A Helical Minibinder on a Cysteine-Rich Repeat Protein

The target is a cysteine-rich repeat domain protein from Pseudogulbenkiania, or possibly one domain of it. The binder covers a surface made of helices and the loops that join them. Part of it is a small nonpolar patch beside exposed backbone, and around this lie several arginines, whose positive charge invites acidic partners. The binder is an 84-residue helical minibinder. Every structure and every outcome described here is computed by a model; none is measured, and whether any of these designs really binds is unknown.

Target sequence: MLRRQMLAMGVMALLSGWPMTGWSAEPLALSCSQSIAPQRCELMRLGQLSCSDLPLEHQRECEQLFTPPLNCFRSRDPRACQALQQAQQACDSQRGEARRVCIRERLPAPDCTRAAAPERCRQRAEAEQACSERYGADYRECVAKAMR

Starting binder sequence: GFEEIVERLSQLSKEEKRRLYRRIIAKEPPDSDLAEVARNLLKRLEAGSEPSEANWEEFEMMLEDEEEKEEFKDEFEEYLDEFQ

In silico complex, binder last:
Amino acid sequence: MLRRQMLAMGVMALLSGWPMTGWSAEPLALSCSQSIAPQRCELMRLGQLSCSDLPLEHQRECEQLFTPPLNCFRSRDPRACQALQQAQQACDSQRGEARRVCIRERLPAPDCTRAAAPERCRQRAEAEQACSERYGADYRECVAKAMR
Amino acid sequence: GFEEIVERLSQLSKEEKRRLYRRIIAKEPPDSDLAEVARNLLKRLEAGSEPSEANWEEFEMMLEDEEEKEEFKDEFEEYLDEFQ
């Protein structure tokens, strides 16, 4: 009991108490000014700032949601893409969950008026918002239950 | 990965690299990954501080989709093939 707690606390303390080695452990430790793709690097940094509080196994999925594309014109939804870029700028002072909340409040609701089943579209949008801080299989199960 | 790009670039002279990067910049959309990388490579070439393999690996890690990695590699190598 005590040894397991000490080992877990020791690992967490080593990771949290070592800011100098933290940047070497992060995937994008290089300064974006030193990147061969500085603009893409800065966009990836915005995603990382939005997802930095999550466990590693969830960060990739979170970053896919919060990293603005380099070119919104190629996006399937250019207006939602532009809204994400603007929300990231507006939420610049916040990180982690607080940043995600700030961004989600600024993203437009899905436009369900042109959906094949508008009521179903709205129901799914509400379910997805209610489940928004879950990831992977837990997220899918949460949405499925909310949609019953 | 991008190791083949790095090796093929190492076989080019400075002048050949300059022409290659300018070709990419001229033909690609300015907001594309290819154009951004080519501009950076040209800037580094003129400054005498070409990117290391670690710099290329960091860029590869930014491309999280395997389709994006393959598309970039294929398109860059098309310019290399055309140039050689």
């Amino acid at each position: 009991m005590l040894r397991r707690q000490m080992l877990a606390m020791g690992v967490m303390a080593l990771l949290s108490g070592w800011p100098m080695t933290g940047w070497s452990a992060e995937p994008l430790a290089l300064s974006c000014s030193q990147s061969i793709a500085p603009q893409r690097c800065e966009l990836m940094r915005l995603g990382q700032l939005s997802c930095s509080d999550l466990p590693l196994e969830h960060q990739r999925e979170c970053e896919q949601l919060f990293t603005p594309p380099l070119n919104c014109f190629r996006s399937r939804d250019p207006r939602a893409c532009q809204a994400l870029q603007q929300a990231q700028q507006a939420c610049d002072s916040q990180r982690g969950e607080a940043r995600r909340v700030c961004i989600r409040e600024r993203l437009p609701a899905p436009d369900c008026t042109r959906a094949a089943a508008p009521e179903r579209c709205r129901q799914r949008a509400e379910a997805e918002q209610a489940c928004s801080e879950r990831y992977g299989a837990d997220y899918r199960e949460c949405v499925a239950k909310a949609m019953r | 990965g991008f190791e083949e790009i790095v090796e093929r670039l190492s076989q080019l002279s400075k002048e050949e690299k300059r022409r290659l990067y300018r070709r990419i910049i001229a033909k690609e959309p300015p907001d594309s990954d290819l154009a951004e990388v080519a501009r950076n490579l040209l800037k580094r070439l003129e400054a005498g501080s070409e990117p290391s393999e670690a710099n290329w690996e960091e860029f590869e890690m930014m491309l999280e989709d395997e389709e994006e990695k393959e598309e970039f590699k294929d398109e860059f190598e098309e310019y290399l093939d055309e140039f050689q």

In the starting model, the binder's third and fourth helices do most of the work. V37, N40, P51, W56 and F59 of the binder gather around I36 of the target. Binder E36 packs on target A37, P38 and Q39 and hydrogen-bonds to the backbone of Q39 and R40. Binder N40 and R44 hydrogen-bond to the backbone of target S35 and Q34. Binder D33 and E68 form salt bridges with target R40, and M62 packs on R40, C41 and M44. The starting design is the first running best, and each candidate below carries one swap made on the running best of its moment.

The first candidate swaps F to W at position 59, on the binder's fourth helix, where the phenylalanine packs on target I36 and A37. Against the target, the variant is predicted to perform worse than the running best, which stays as it is. The tryptophan keeps both contacts and adds R40, while binder L63 loses its packing on R40. The larger side chain may crowd its neighbors, though the contacts alone do not settle the matter.

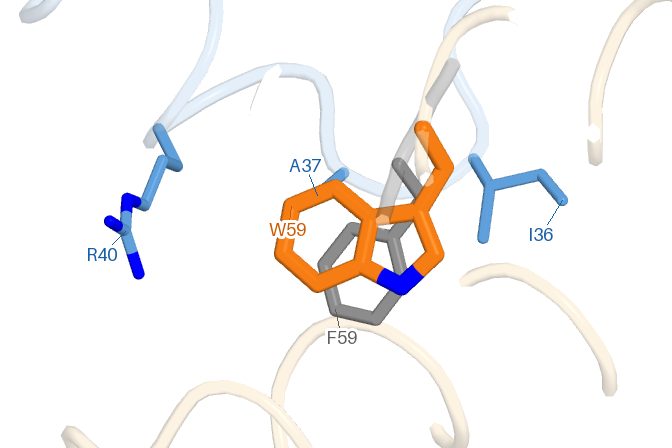
F to W at position 59, with the old binder side chain in gray, the new one in orange and target residues I36, A37 and R40 in blue. Only one of the repeated predictions is pictured each time, with dashes for its possible hydrogen bonds; the text counts only contacts that most of the models share.

The next candidate swaps E to R at position 64, in a binder loop, where the glutamate only grazes target R60. The variant is predicted to fall far short of the running best, which is kept. The model does not settle on a placement for it, so no new contacts can be read. A likely factor is charge: the swap puts a positive side chain near a positive target residue.

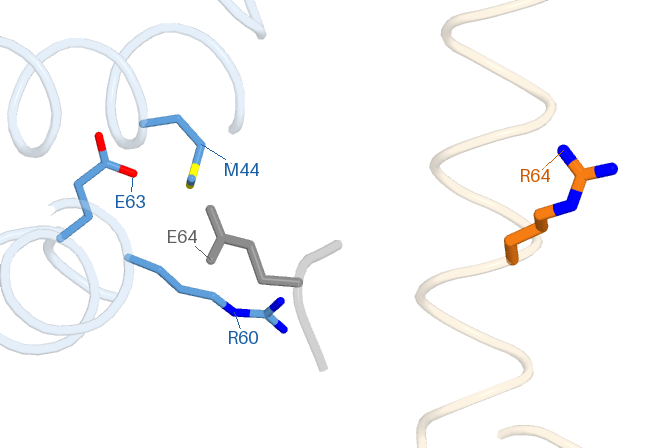
E to R at position 64, laid onto the earlier design's pose, near target residues M44, R60 and E63.

Position 55, on the binder's fourth helix, goes from N to F. The asparagine lies at the edge of the interface, lightly touching target L30, Q34 and I36. Relative to the running best, the variant probably binds much worse by the model's estimate, and it is set aside. Its placement is again unsettled. Phenylalanine is far bulkier than asparagine, and there may be no room for it here.

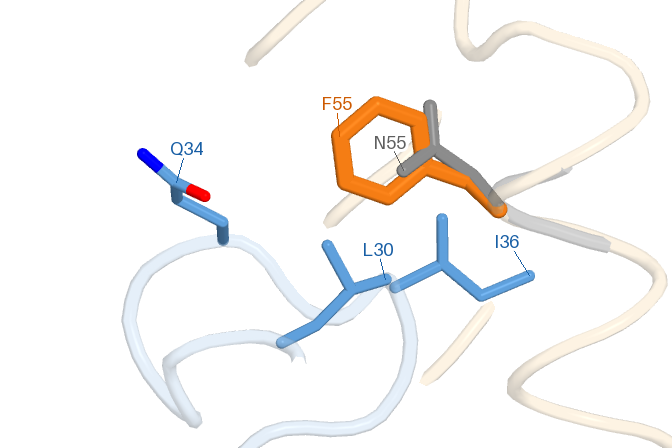
N to F at position 55, laid onto the earlier design's pose, near target residues L30, Q34 and I36.

Position 58, on the same binder helix, goes from E to M. The glutamate packs on target L30. For this variant the predicted affinity holds about steady, and the running best is unchanged. The methionine packs on target S31 and S35 instead. Elsewhere, binder D31 loses its hydrogen bond to N71, N40 its hydrogen bond to the S35 backbone, and L63 its packing on R40. Those losses would suggest a weaker complex, so the contacts do not explain the even result.

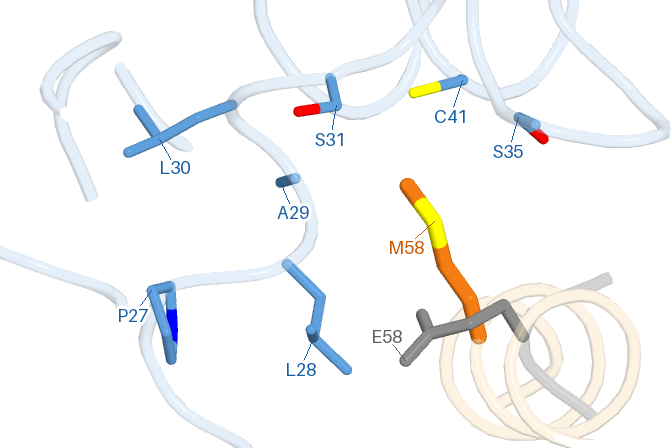
E to M at position 58, with target residues P27, L28, A29, L30, S31, S35 and C41.

The next candidate swaps N to M at position 40, on the binder's third helix. The asparagine hydrogen-bonds to the backbone of target S35 and packs on I36. The modelled complex stays about as strong as before, and the swap is not carried forward. The methionine gives up the hydrogen bond, keeps I36 and adds packing on P38. Nonpolar contact may roughly repay the lost polar one.

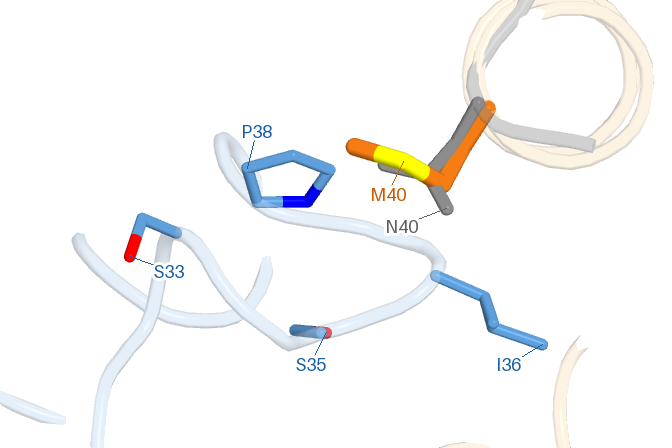
N to M at position 40, with target residues S33, S35, I36 and P38.

Position 33, near the start of the binder's third helix, goes from D to Y. The aspartate packs on target R40 and forms a salt bridge with it. The variant is expected to underperform the running best, which stays in place. The tyrosine still packs on R40 and reaches L70, but the salt bridge is gone, and binder L63 no longer packs on R40. Losing a negative charge opposite an arginine is the plausible cost.

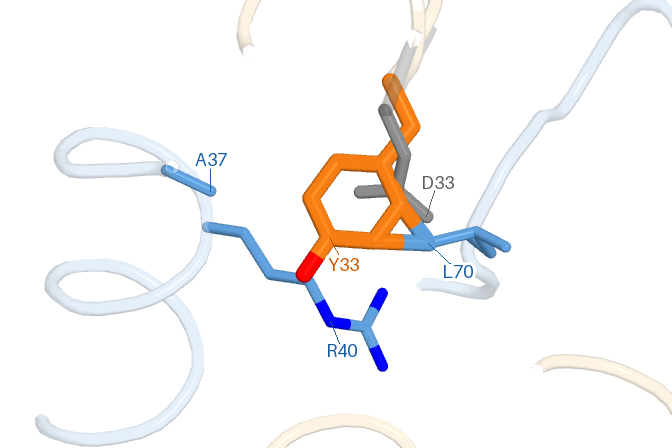
D to Y at position 33, the old binder laid onto the new pose, with target residues A37, R40 and L70.

Position 36, also on the third helix, goes from E to D. The glutamate packs on target A37, P38 and Q39 and hydrogen-bonds to the backbone of Q39 and R40. This variant is predicted to perform better than the running best and replaces it. The aspartate keeps every one of those contacts while the binder shifts slightly on the target. Binder V37 now packs on A37, R39 hydrogen-bonds to Q39, and N40 adds P38; D31 loses its hydrogen bond to N71. The shorter side chain, with its charge unchanged, may let the neighboring residues settle better.

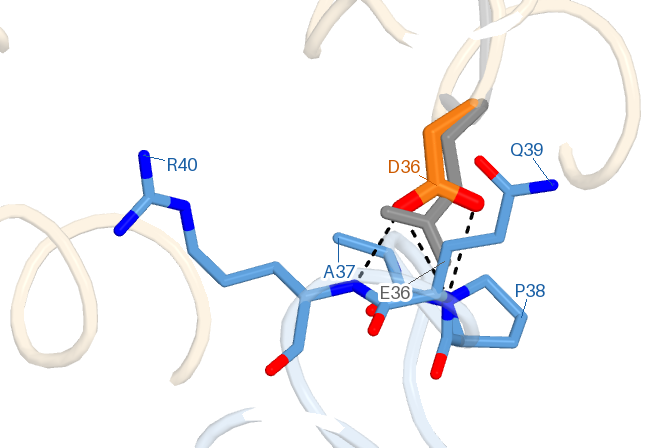
E to D at position 36, the old binder laid onto the new pose, with target residues A37, P38, Q39 and R40.

With D36 in place, position 64 goes from E to F. In this pose the glutamate makes only slight contact with target L7. The variant is predicted to outperform the running best and takes its place. The phenylalanine packs on target M44, R60, E63, Q64 and T67. The binder also gains three hydrogen bonds from its own backbone: D31 to N71, M61 to R60 and M62 to R40. A broad aromatic ring probably fills a space that the glutamate left nearly unused.

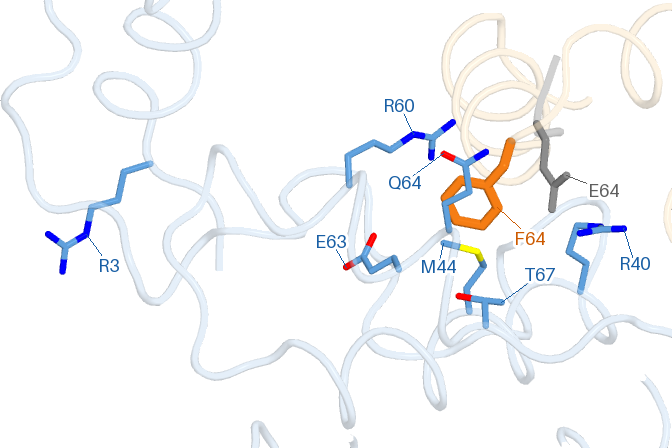
E to F at position 64, with target residues R3, R40, M44, R60, E63, Q64 and T67.

The same position is then changed from F to R, replacing the ring that packs on those five target residues. Relative to the running best, the arginine variant is predicted to bind far worse, and F64 stays. The binder adopts a different pose, in which R64 has no steady contact with the target. The charged chain probably cannot replace the ring's packing, and it again brings positive charge toward target R60.

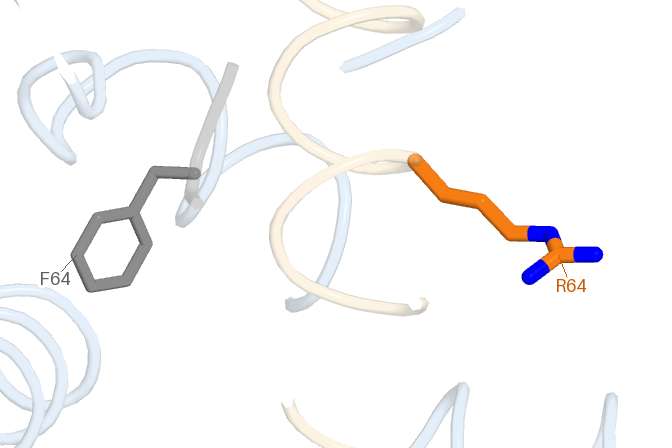
F to R at position 64, the old binder laid onto the new pose, with no target residue close enough to be drawn.

The next candidate swaps G to D at position 1, the binder's first residue, which has no steady contact with the target. Predicted affinity holds about steady, and the running best is kept. The aspartate makes no steady contact either, which fits a position lying away from the interface.

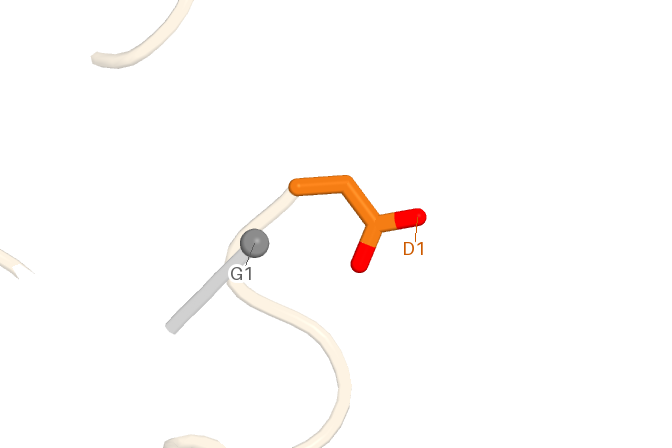
G to D at position 1, with no target residue close enough to be drawn.

Position 64 comes up again, this time F to L, with the ring still packed on target M44, R60, E63, Q64 and T67. The modelled complex weakens greatly, and the running best stands. The leucine holds none of those contacts and the pose shifts. Binder V37 loses A37, and W56 and F59 lose I36; L41 picks up I36, and E58 picks up S35. Leucine is nonpolar too, but smaller and not aromatic, so the ring's size and shape seem to matter here.

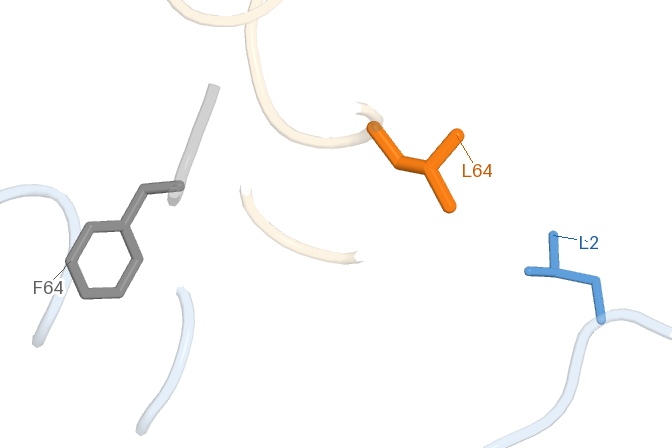
F to L at position 64, the old binder laid onto the new pose, with target residue L2.

Position 61, on the binder's fourth helix, goes from M to A. The methionine's listed contact is a hydrogen bond from its backbone to target R60; its side chain has none. The variant is predicted to perform better than the running best and becomes the new one. The backbone hydrogen bond remains, and no other contact changes, so the contacts do not explain the gain. Trimming a bulky side chain that was not being used may ease crowding.

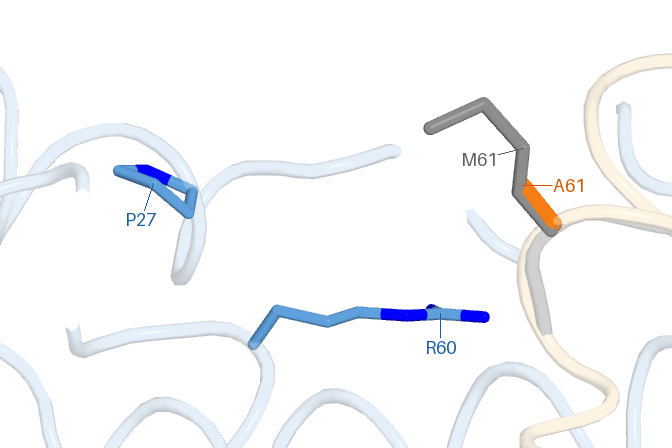
M to A at position 61, with target residues P27 and R60.

Position 37, on the third helix, goes from V to N. The valine packs on target A37. The variant is predicted to perform far worse than the running best, which is retained, and the model finds no settled placement for it. A polar side chain is probably a poor match for this nonpolar spot.

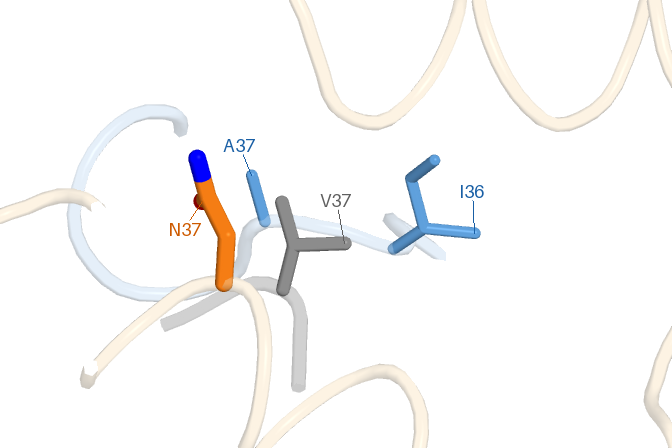
V to N at position 37, laid onto the earlier design's pose, near target residues I36 and A37.

Position 36 returns, now from D to K. The aspartate packs on target A37, P38 and Q39 and hydrogen-bonds to the backbone of Q39 and R40. The lysine variant is expected to underperform the running best by a wide margin and is not kept. K36 retains only a hydrogen bond to Q39. Binder D31, V37 and R39 lose their contacts with N71, A37 and Q39, while E58 gains P27. Reversing the charge beside target R40 likely does much of the harm.

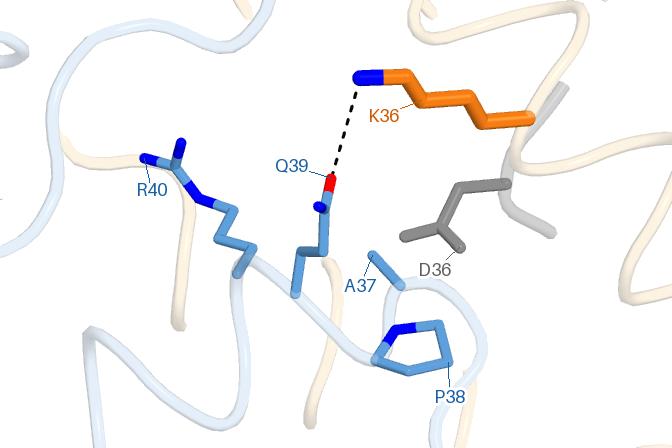
D to K at position 36, with target residues A37, P38, Q39 and R40.

Position 55 goes from N to L, where the asparagine now packs on target I36. The variant probably binds about the same, by prediction, and the running best does not change. The leucine also packs on I36. It is nonpolar and of moderate size, which seems tolerable here without adding anything.

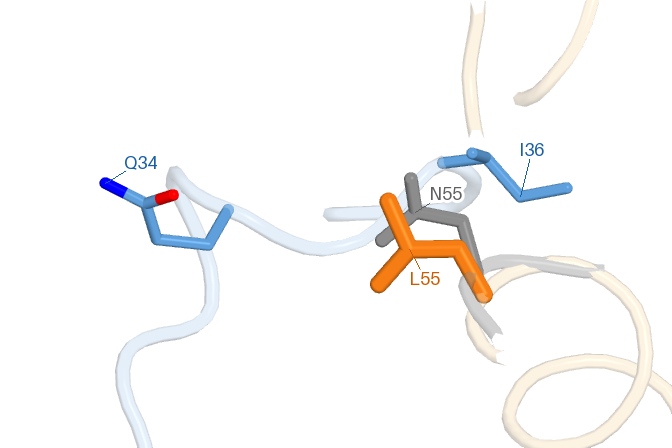
N to L at position 55, with target residues Q34 and I36.

Position 59 is again changed from F to W, now in the improved background, where the phenylalanine packs on target I36 and A37. The modelled complex weakens greatly, and F59 stays. The tryptophan holds I36 and A37 and adds R40, as before. This time binder M62 and L63 lose their packing on R40, and E75 loses its salt bridge with R74. The larger side chain may disturb its surroundings more than its added contact repays.

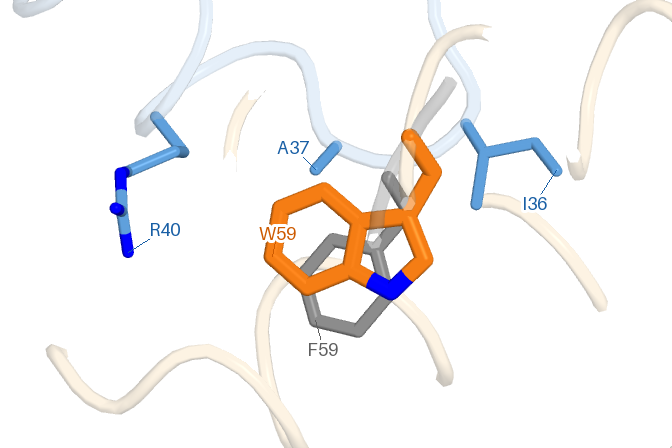
F to W at position 59 in the later background, with target residues I36, A37 and R40.

Another candidate swaps N to E at position 55, where the asparagine packs on target I36. The variant is predicted to bind far worse than the running best, which remains. Its placement is unsettled. A negative charge facing a nonpolar isoleucine is a likely reason.

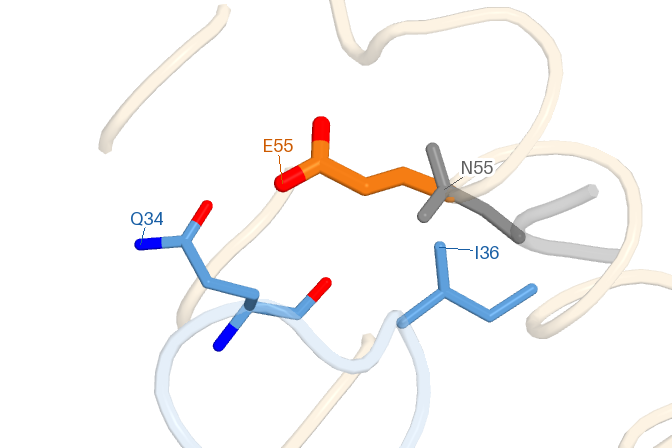
N to E at position 55, laid onto the earlier design's pose, near target residues Q34 and I36.

The overall best is therefore the design carrying E36D, E64F and M61A together, and it is predicted to be far better than the start.

Final binder sequence: GFEEIVERLSQLSKEEKRRLYRRIIAKEPPDSDLADVARNLLKRLEAGSEPSEANWEEFEAMLFDEEEKEEFKDEFEEYLDEFQ

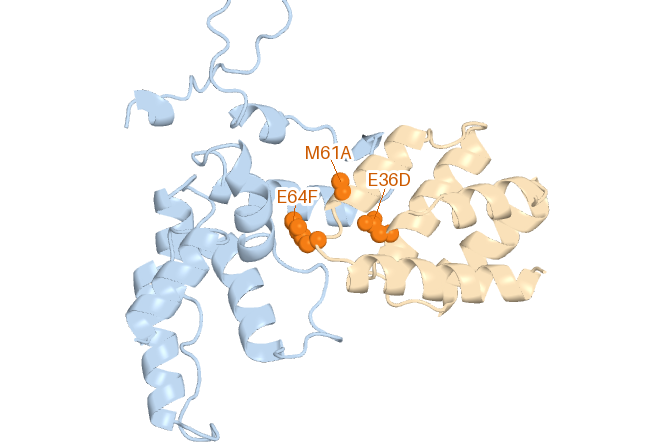
The whole final complex, with the target in pale blue, the binder in pale orange and the side chains that differ from the start as orange spheres.

What the predictions favor on this target is a nonpolar core ringed by acidic residues. Around target I36 and A37, they favor phenylalanine at binder position 59 over tryptophan, and valine at 37 over asparagine. Position 55 accepts asparagine or leucine, but not phenylalanine or glutamate. Position 64 favors a phenylalanine lying over M44, R60 and T67; arginine fares badly there, and so does the smaller leucine.

Near target R40, the predictions favor negative charge: aspartate at position 33, and at position 36 a short aspartate, which does better than glutamate and much better than lysine. E68, facing R40, and E71 and E75, facing R74, fit the same pattern in the final model, though no swap tests them. Positions 40 and 58 tolerate methionine without gain, and position 1 seems to matter little. Alanine at 61 is favored for reasons the contacts do not show. The things to avoid are positive charge near the target's arginines, polar or charged groups against its nonpolar patch, and extra bulk where the fit is already close.